# Nanobody variants against DNA protection during starvation protein

The target was DNA protection during starvation protein: MMKQKYYQSPAEIASFSPRPSLADSKAVLNQAVADLSVAHSILHQVHWYMRGRGFMIWHPKMDEYMEEIDGYLDEMSERLITLGGAPFSTLKEFSENSQLKEVLGDYNVTIEEQLARVVEVFRYLAALFQKGFDVSDEEGDSVTNDIFNVAKASIEKHIWMLQAELGQAPKL

The starting binder was a nanobody: QLQLVESGGGLVQAGGSMRLSCAASRNVNSDILGWHRQAPGKQRELVAKIFVEFPDYADSVKGRFTISRDNTKNTVYLQMNSLKVEDTAVYYCAAEEPTYDDPYWGQGTQVTVSS

Predicted starting complex, target first:
């Protein structure tokens, strides 16, 4: 099953040693703030630099993705604040804390390559949201858990749709 | 393709410490990195894994082992303290891309803890 890459059960929660996953929901929310900010920028670059067959479909689709990403950014940063945290809030903080790789724009990148890049970004976000789901579940924070679960579901549907465009079976 | 090369294994007395390293041939920042071990006659088991900055540990090693990473060197580490004879095993480095179930494996490094 796609979620089986994590072999350890949450049943180990009762350990008396600090769990490294005691990085609470706030830490995953703040990681998401940085990663969603950079993902938005990557989607903007794809939007600007794509050329070729499929442009008229995928150019406006990037706007839809960016709008969705902005929604998650707003919701997750405000949940972090609600929990008493302080979100990353400068371009430097986003860039330094995000795990997403940025490259210079290049008009020679094909639309297929652009879409494959978006798939990789969305796969990373889905994995991060799964981590947020797991941590918030361990903490009994059902609201944060739901936020991550809903976001993950939408992102995974996008991965399927993008991979279908590329002639591929979905890999979630 | 991704190559993983472990180092740092060897012989150590119980109660001692040892640090394993695993160097990756490409950037692995967004991958799930881990250490597994296989003792003689036993199934390979997860010891520790790390995604971004979020480690997870098997109960048997919590408080004694620490997984960490250095993204600038594409390297993951396992610091093993308070070693016990039952920690004796071949230790394997693993990396998986997010949402993909087939990890890449290193060749393994032997850790032997003598009483």
């Amino acid at each position: 099953m796609m979620k089986q890459k994590y072999y350890q059960s949450p049943a180990e929660i009762a350990s008396f040693s600090p769990r490294p996953s005691l990085a609470d929901s706030k830490a995953v929310l703040n990681q998401a703030v940085a990663d969603l900010s950079v993902a938005h920028s990557i989607l903007h670059q794809v939007h600007w630099y794509m050329r070729g067959r499929g442009f008229m479909i995928w150019h406006p689709k990037m706007d839809e993705y960016m709008e969705e990403i902005d929604g998650y950014l707003d919701e997750m940063s405000e949940r972090l604040i609600t929990l008493g945290g302080a979100p990353f809030s400068t371009l430097k903080e986003f860039s330094e804390n995000s795990q997403l790789k940025e490259v210079l724009g290049d008009y020679n990148v094909t639309i297929e390559e652009q879409l494959a890049r978006v798939v990789e970004v969305f796969r990373y976000l889905a994995a991060l949201f799964q981590k947020g789901f797991d941590v918030s579940d361990e903490e009994g924070d059902s609201v944060t858990n739901d936020i991550f679960n809903v976001a993950k579901a939408s992102i995974e549907k996008h991965i399927w749709m993008l991979q279908a465009e590329l002639g591929q079976a979905p890999k979630l | 393709q991704l190559q993983l090369v472990e180092s740092g294994g060897g012989l150590v007395q119980a109660g001692g410490s040892m640090r394993l390293s695993c160097a990756a041939s490409r950037n692995v920042n967004s991958d799930i990195l881990g250490w597994h071990r296989q003792a003689p006659g036993k199934q390979r088991e997860l010891v520790a894994k790390i995604f971004v900055e979020f480690p997870d540990y098997a109960d048997s090693v919590k408080g004694r082992f620490t997984i960490s990473r250095d993204n600038t060197k594409n390297t993951v580490y396992l610091q093993m303290n308070s070693l016990k004879v039952e920690d004796t095993a071949v230790y394997y480095c693993a990396a998986e891309e997010p949402t993909y179930d087939d990890p890449y494996w290193g060749q393994g490094t032997q850790v032997t803890v003598s009483s």

All structures and binding effects were computed, with a model scoring each interface, and none were measured. Residues are numbered sequentially along each chain, without an antibody scheme.

The binder initially lay across helices and adjoining loops. In CDR2, Phe51 covered target Tyr124, Ala127 and Leu128, while Val52 met target Gln31, Gln99 and Tyr124. Phe54 rested against target Ala23, Ala27, Val28 and Lys131, and Asp56 formed a salt bridge with that lysine. Ser30 in CDR1 touched target Tyr124, and framework Asn71 hydrogen-bonded to target Gln99. In CDR3, Pro98 met target Tyr124 and Ala127, and Thr99 reached target Leu172.

## 1. Position 99

Mutating threonine 99 to glycine was predicted to destabilize the complex. It removed the side chain resting on target Leu172, but the variant could not be placed reliably, leaving the cause uncertain. The starting design remained the incumbent.

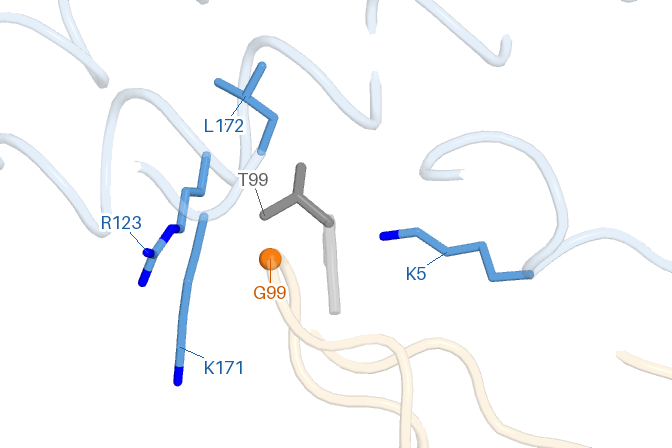
Threonine 99 to glycine, overlaid on the earlier pose near target Leu172, with the old side chain gray, the new residue orange and the target blue. Here and below, any dashes link polar atoms that lie close in one sampled model; the text counts only contacts that most of the models share.

## 2. Position 53

With glutamate 53 to asparagine, the design was predicted to bind better and became the incumbent. This CDR2 glutamate had only grazed target Ala27 and Gln31, and asparagine made no lasting contact. A negative charge disappeared and the binder shifted, but direct contacts did not explain the gain.

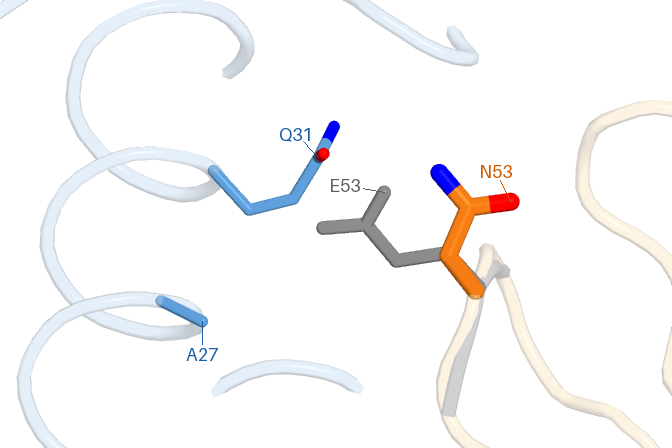
Glutamate 53 to asparagine beside target Ala27 and Gln31.

## 3. Positions 54 and 99

Phenylalanine 54 to tyrosine with threonine 99 to aspartate was far inferior by the score. In the incumbent, Phe54 lay against target Ala27, Val28 and Lys131, while Thr99 met target Arg123 and made a backbone hydrogen bond to target Lys171. No dependable pose emerged. A hydroxyl may suit the largely nonpolar patch around Phe54 poorly, though the aspartate could also have been responsible.

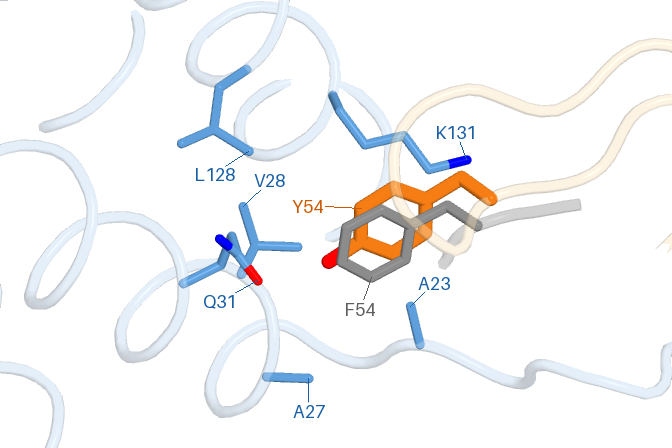
Phenylalanine 54 to tyrosine among target Ala27, Val28 and Lys131.

## 4. Positions 27 and 101

Asparagine 27 to glutamine plus aspartate 101 to tryptophan was predicted to be strongly deleterious. Asn27 in CDR1 had rested on target Lys101, and Asp101 in CDR3 had brushed target Lys171. Both replacements added bulk, but with the binder's placement uncertain, neither could be singled out.

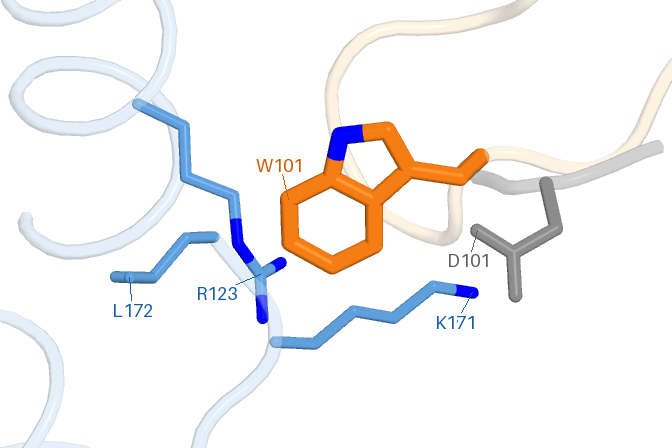
Aspartate 101 to tryptophan, overlaid on the earlier pose near target Arg123 and Lys171.

## 5. Position 99

Threonine 99 to glycine, now alongside Asn53, was predicted to stabilize the complex and was kept. Glycine gave up threonine's packing and hydrogen bond, only skimming target Arg123, Lys171 and Leu172. However, Pro98 gained packing against target Arg123, Tyr100 hydrogen-bonded to that arginine, and Phe54 reached target Gln31. Glycine may have let its neighbors settle in the shifted pose, which would explain the opposite result in trial 1.

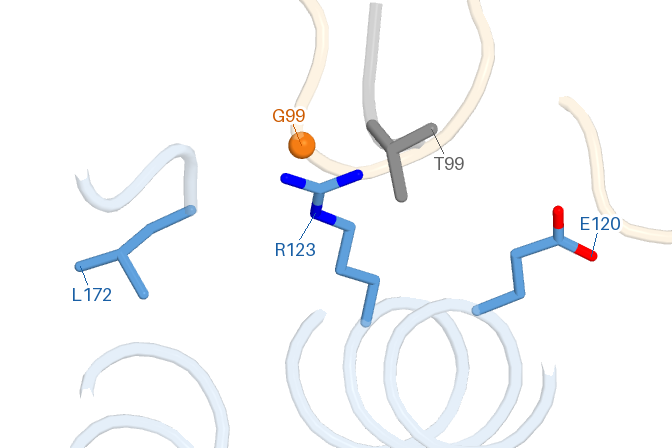
Threonine 99 to glycine near target Glu120, Arg123 and Leu172.

## 6. Position 29

Asparagine 29 to serine was predicted to be neutral and was not adopted. This CDR1 position exchanged packing on target Gln99 for a hydrogen bond to its backbone, while Phe54 lost contact with target Gln31. The gain and losses may have canceled.

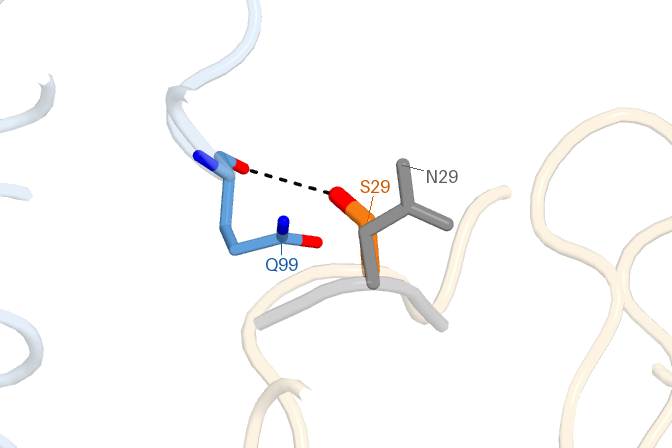
Asparagine 29 to serine beside target Gln99.

## 7. Positions 29 and 100

A variant combining asparagine 29 to threonine and tyrosine 100 to arginine was predicted to bind worse. Thr29 made only glancing contact with target Gln99 and Lys101. Tyr100 had hydrogen-bonded to target Arg123 and lain against it and target Lys171. Arg100 instead brought positive charge near that arginine, making repulsion a plausible contributor.

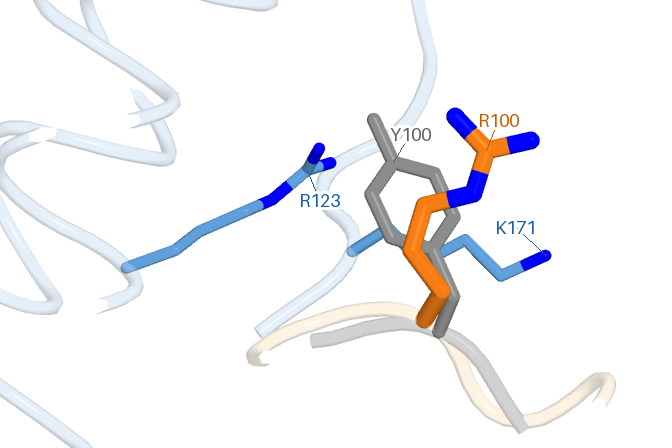
Tyrosine 100 to arginine near target Arg123 and Lys171.

## 8. Positions 29 and 30

Asparagine 29 to glutamine with serine 30 to isoleucine was superior by the score, and both entered the incumbent. Gln29 retained packing on target Gln99 and hydrogen-bonded to its backbone. Where serine had met only target Tyr124, the larger, nonpolar isoleucine also reached target Gln99 and Glu120, perhaps filling spare room. Phe51 gained target Lys131, while Pro98 lost target Ala127. The trial did not separate the mutations' effects.

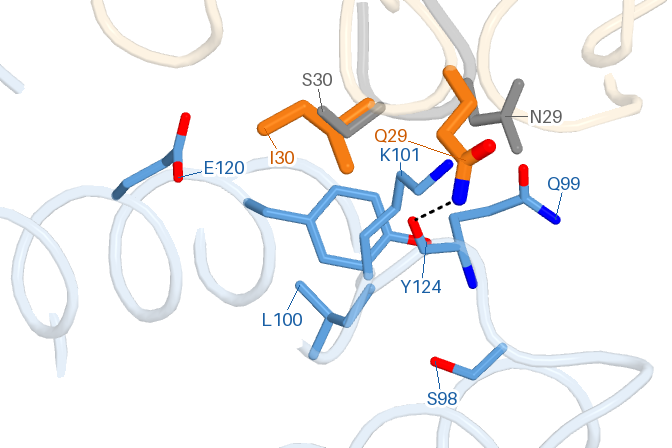
Asparagine 29 to glutamine and serine 30 to isoleucine near target Gln99, Glu120 and Tyr124.

## 9. Positions 56 and 98

Together, aspartate 56 to threonine and proline 98 to asparagine were predicted to destabilize the complex. The salt bridge to target Lys131 became a hydrogen bond, and position 98 left target Arg123 and Tyr124 for target Leu172. As the binder moved, Ile30 lost target Glu120 and Tyr100 lost target Arg123. New polar contacts, including a salt bridge from Glu97 to target Lys171, apparently did not compensate.

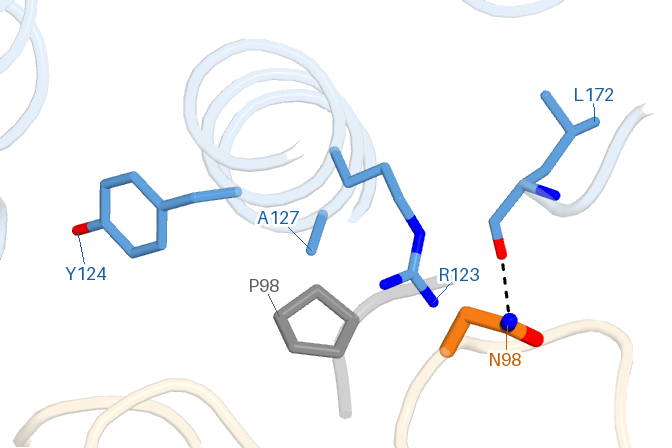
Proline 98 to asparagine near target Arg123, Tyr124 and Leu172.

## 10. Positions 51 and 100

With phenylalanine 51 to tyrosine and tyrosine 100 to aspartate, the design was predicted to bind much worse. Tyr51 hydrogen-bonded to the backbone of target Tyr124 but lost target Lys131. Asp100 formed a salt bridge with target Lys171 but lost target Arg123. Stripping water from these polar groups may have cost more than their new bonds returned.

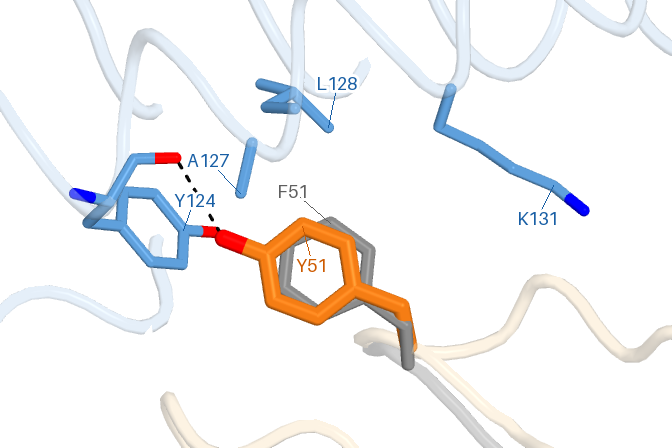
Phenylalanine 51 to tyrosine against target Tyr124, Ala127, Leu128 and Lys131.

## 11. Positions 52 and 54

Valine 52 to histidine plus phenylalanine 54 to tyrosine was far inferior by the score. No trustworthy pose was obtained. Histidine might have crowded valine's place among target Gln31, Gln99 and Tyr124. Tyr54 again accompanied a large loss, as in trial 3, but neither trial isolated it.

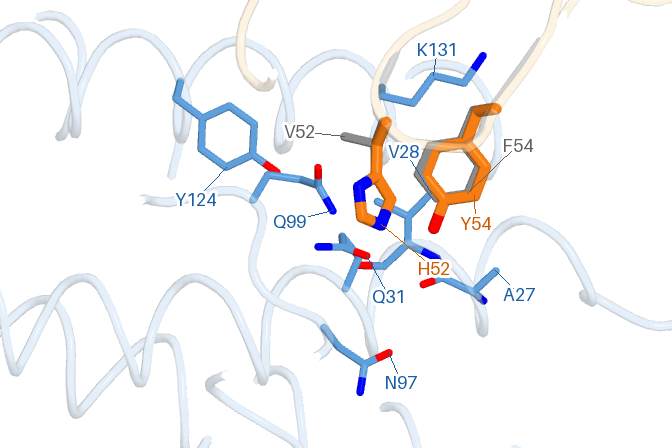
Valine 52 to histidine and phenylalanine 54 to tyrosine, overlaid on the earlier pose near target Val28, Gln31 and Tyr124.

## 12. Positions 29 and 100

Glutamine 29 to asparagine with tyrosine 100 to glycine was predicted to be beneficial, and both were carried forward. Asn29 preserved the packing on target Gln99 and the hydrogen bond to its backbone. Gly100 lost target Arg123 and scarcely reached target Lys171, so the contacts did not account for the improvement.

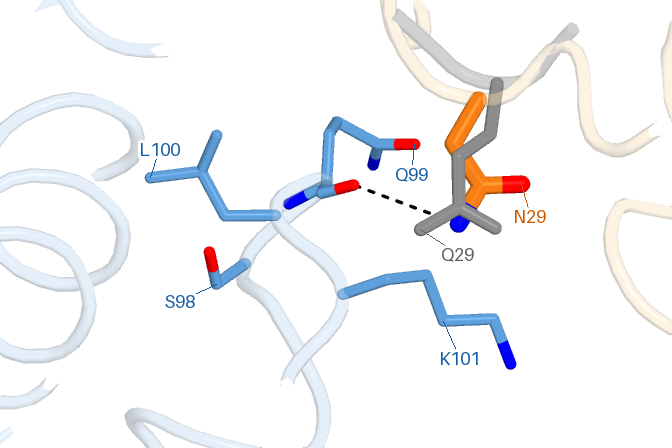
Glutamine 29 to asparagine beside target Gln99 and Lys101.

## 13. Position 98

Proline 98 to aspartate was predicted to be deleterious. Aspartate formed a salt bridge with target Arg123 but lost proline's packing on target Tyr124 and approached the negatively charged target Glu120. Repulsion and the loss of the rigid ring probably outweighed the new pairing.

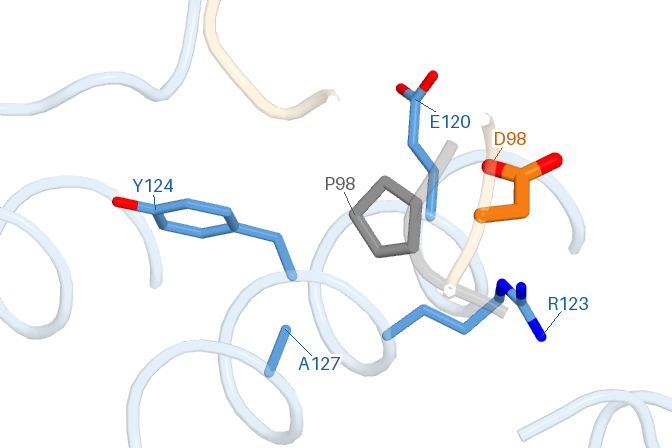
Proline 98 to aspartate among target Glu120, Arg123 and Tyr124.

## 14. Positions 30 and 54

Isoleucine 30 to tyrosine and phenylalanine 54 to leucine were jointly predicted to destabilize the complex severely. The model could not settle on a placement. Tyrosine may have been too large beside target Gln99, Glu120 and Tyr124, or leucine may have covered target Ala27 and Val28 less well than a flat ring.

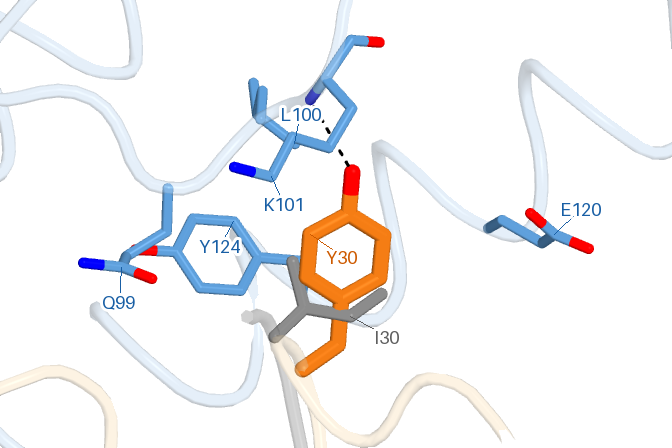
Isoleucine 30 to tyrosine near target Gln99, Glu120 and Tyr124.

## 15. Position 99

Glycine 99 to tryptophan was inferior by the score. The large ring pressed against target Arg123, which glycine had only brushed, but Pro98 lost target Arg123 and Tyr124 while gaining target Ala127. Bulk here appeared to displace the neighboring proline.

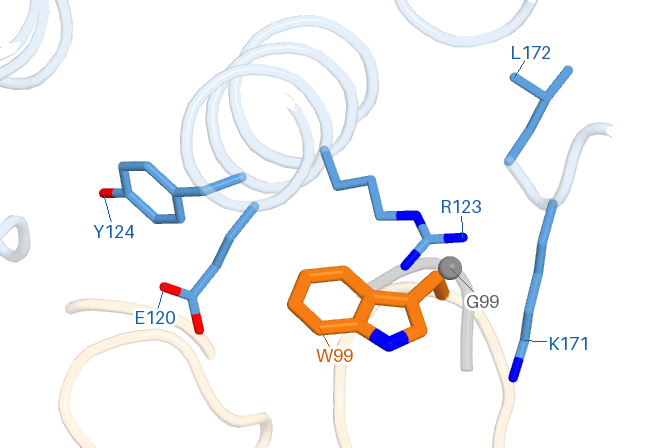
Glycine 99 to tryptophan near target Arg123 and Tyr124.

## 16. Positions 98 and 99

Proline 98 to glutamate with glycine 99 to methionine gave a design predicted to bind far worse. Methionine lay against target Arg123, Lys171 and Leu172. Glu98 kept target Arg123 but lost target Tyr124, and Asn29 lost its hydrogen bond to target Gln99. Extra packing at position 99 again seemed a poor trade.

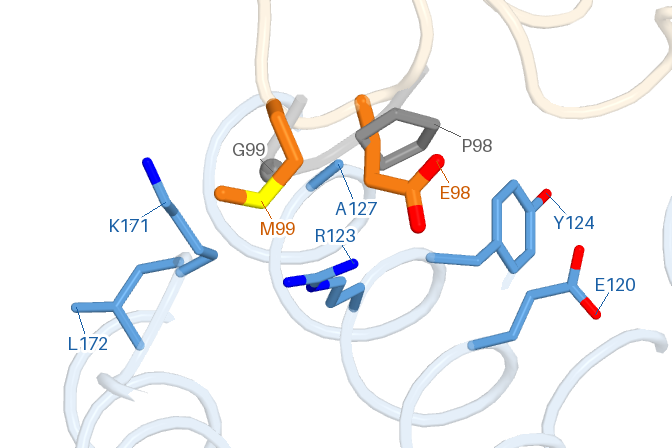
Proline 98 to glutamate and glycine 99 to methionine near target Arg123, Tyr124 and Leu172.

## 17. Position 56

Aspartate 56 to glutamate was about equal by the score, so the incumbent kept aspartate. Both formed the salt bridge with target Lys131, suggesting that this flexible lysine accommodated either length of acidic side chain.

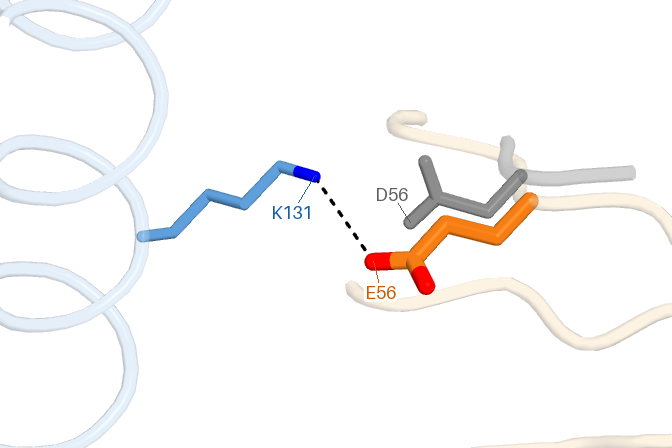
Aspartate 56 to glutamate beside target Lys131.

## 18. Positions 100 and 101

Glycine 100 to tyrosine plus aspartate 101 to tryptophan was predicted to be deleterious. Tyrosine restored packing on target Arg123 and Lys171. Tryptophan replaced Asp101's salt bridge to that lysine with a hydrogen bond to the backbone of target Leu172. Losing the charge pair may have mattered, although either mutation could have contributed.

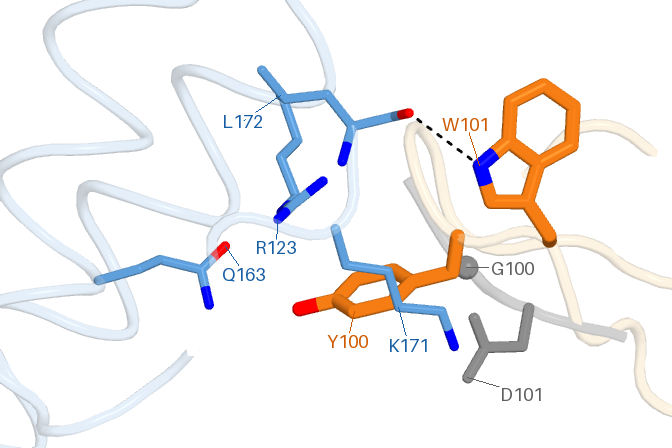
Glycine 100 to tyrosine and aspartate 101 to tryptophan near target Arg123, Lys171 and Leu172.

## The resulting design and the target's preferences

The best design was the incumbent from trial 12: QLQLVESGGGLVQAGGSMRLSCAASRNVNIDILGWHRQAPGKQRELVAKIFVNFPDYADSVKGRFTISRDNTKNTVYLQMNSLKVEDTAVYYCAAEEPGGDDPYWGQGTQVTVSS

It was far superior to the start by the score, with a confidently predicted interface. It carried serine 30 to isoleucine, glutamate 53 to asparagine, threonine 99 to glycine and tyrosine 100 to glycine.

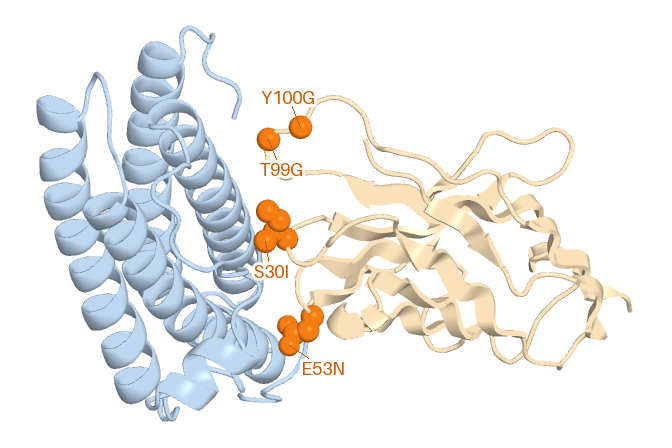
The final complex, with the target pale blue, the binder pale orange and side chains differing from the start as orange spheres.

The predictions favored a nonpolar center, with binder Ile30, Phe51, Val52 and Pro98 around target Tyr124, and Phe54 over target Ala27 and Val28. Around it, they favored acidic residues at binder positions 56 and 101, paired with target Lys131 and Lys171. Neutral polar residues suited the target loop, where binder Asn29 and Asn71 hydrogen-bonded to target Gln99 and Asn27 met target Lys101. Asparagine was preferred to glutamate at binder position 53. In that setting, glycine was favored at 99, and also at 100 as part of a paired change.

The predictions argued against bulk at binder position 99 and an acid replacing Pro98. On the weaker evidence of paired mutations, they also disfavored hydroxyls on Phe51 or Phe54, rings at positions 30, 52 and 101, and positive charge beside target Arg123.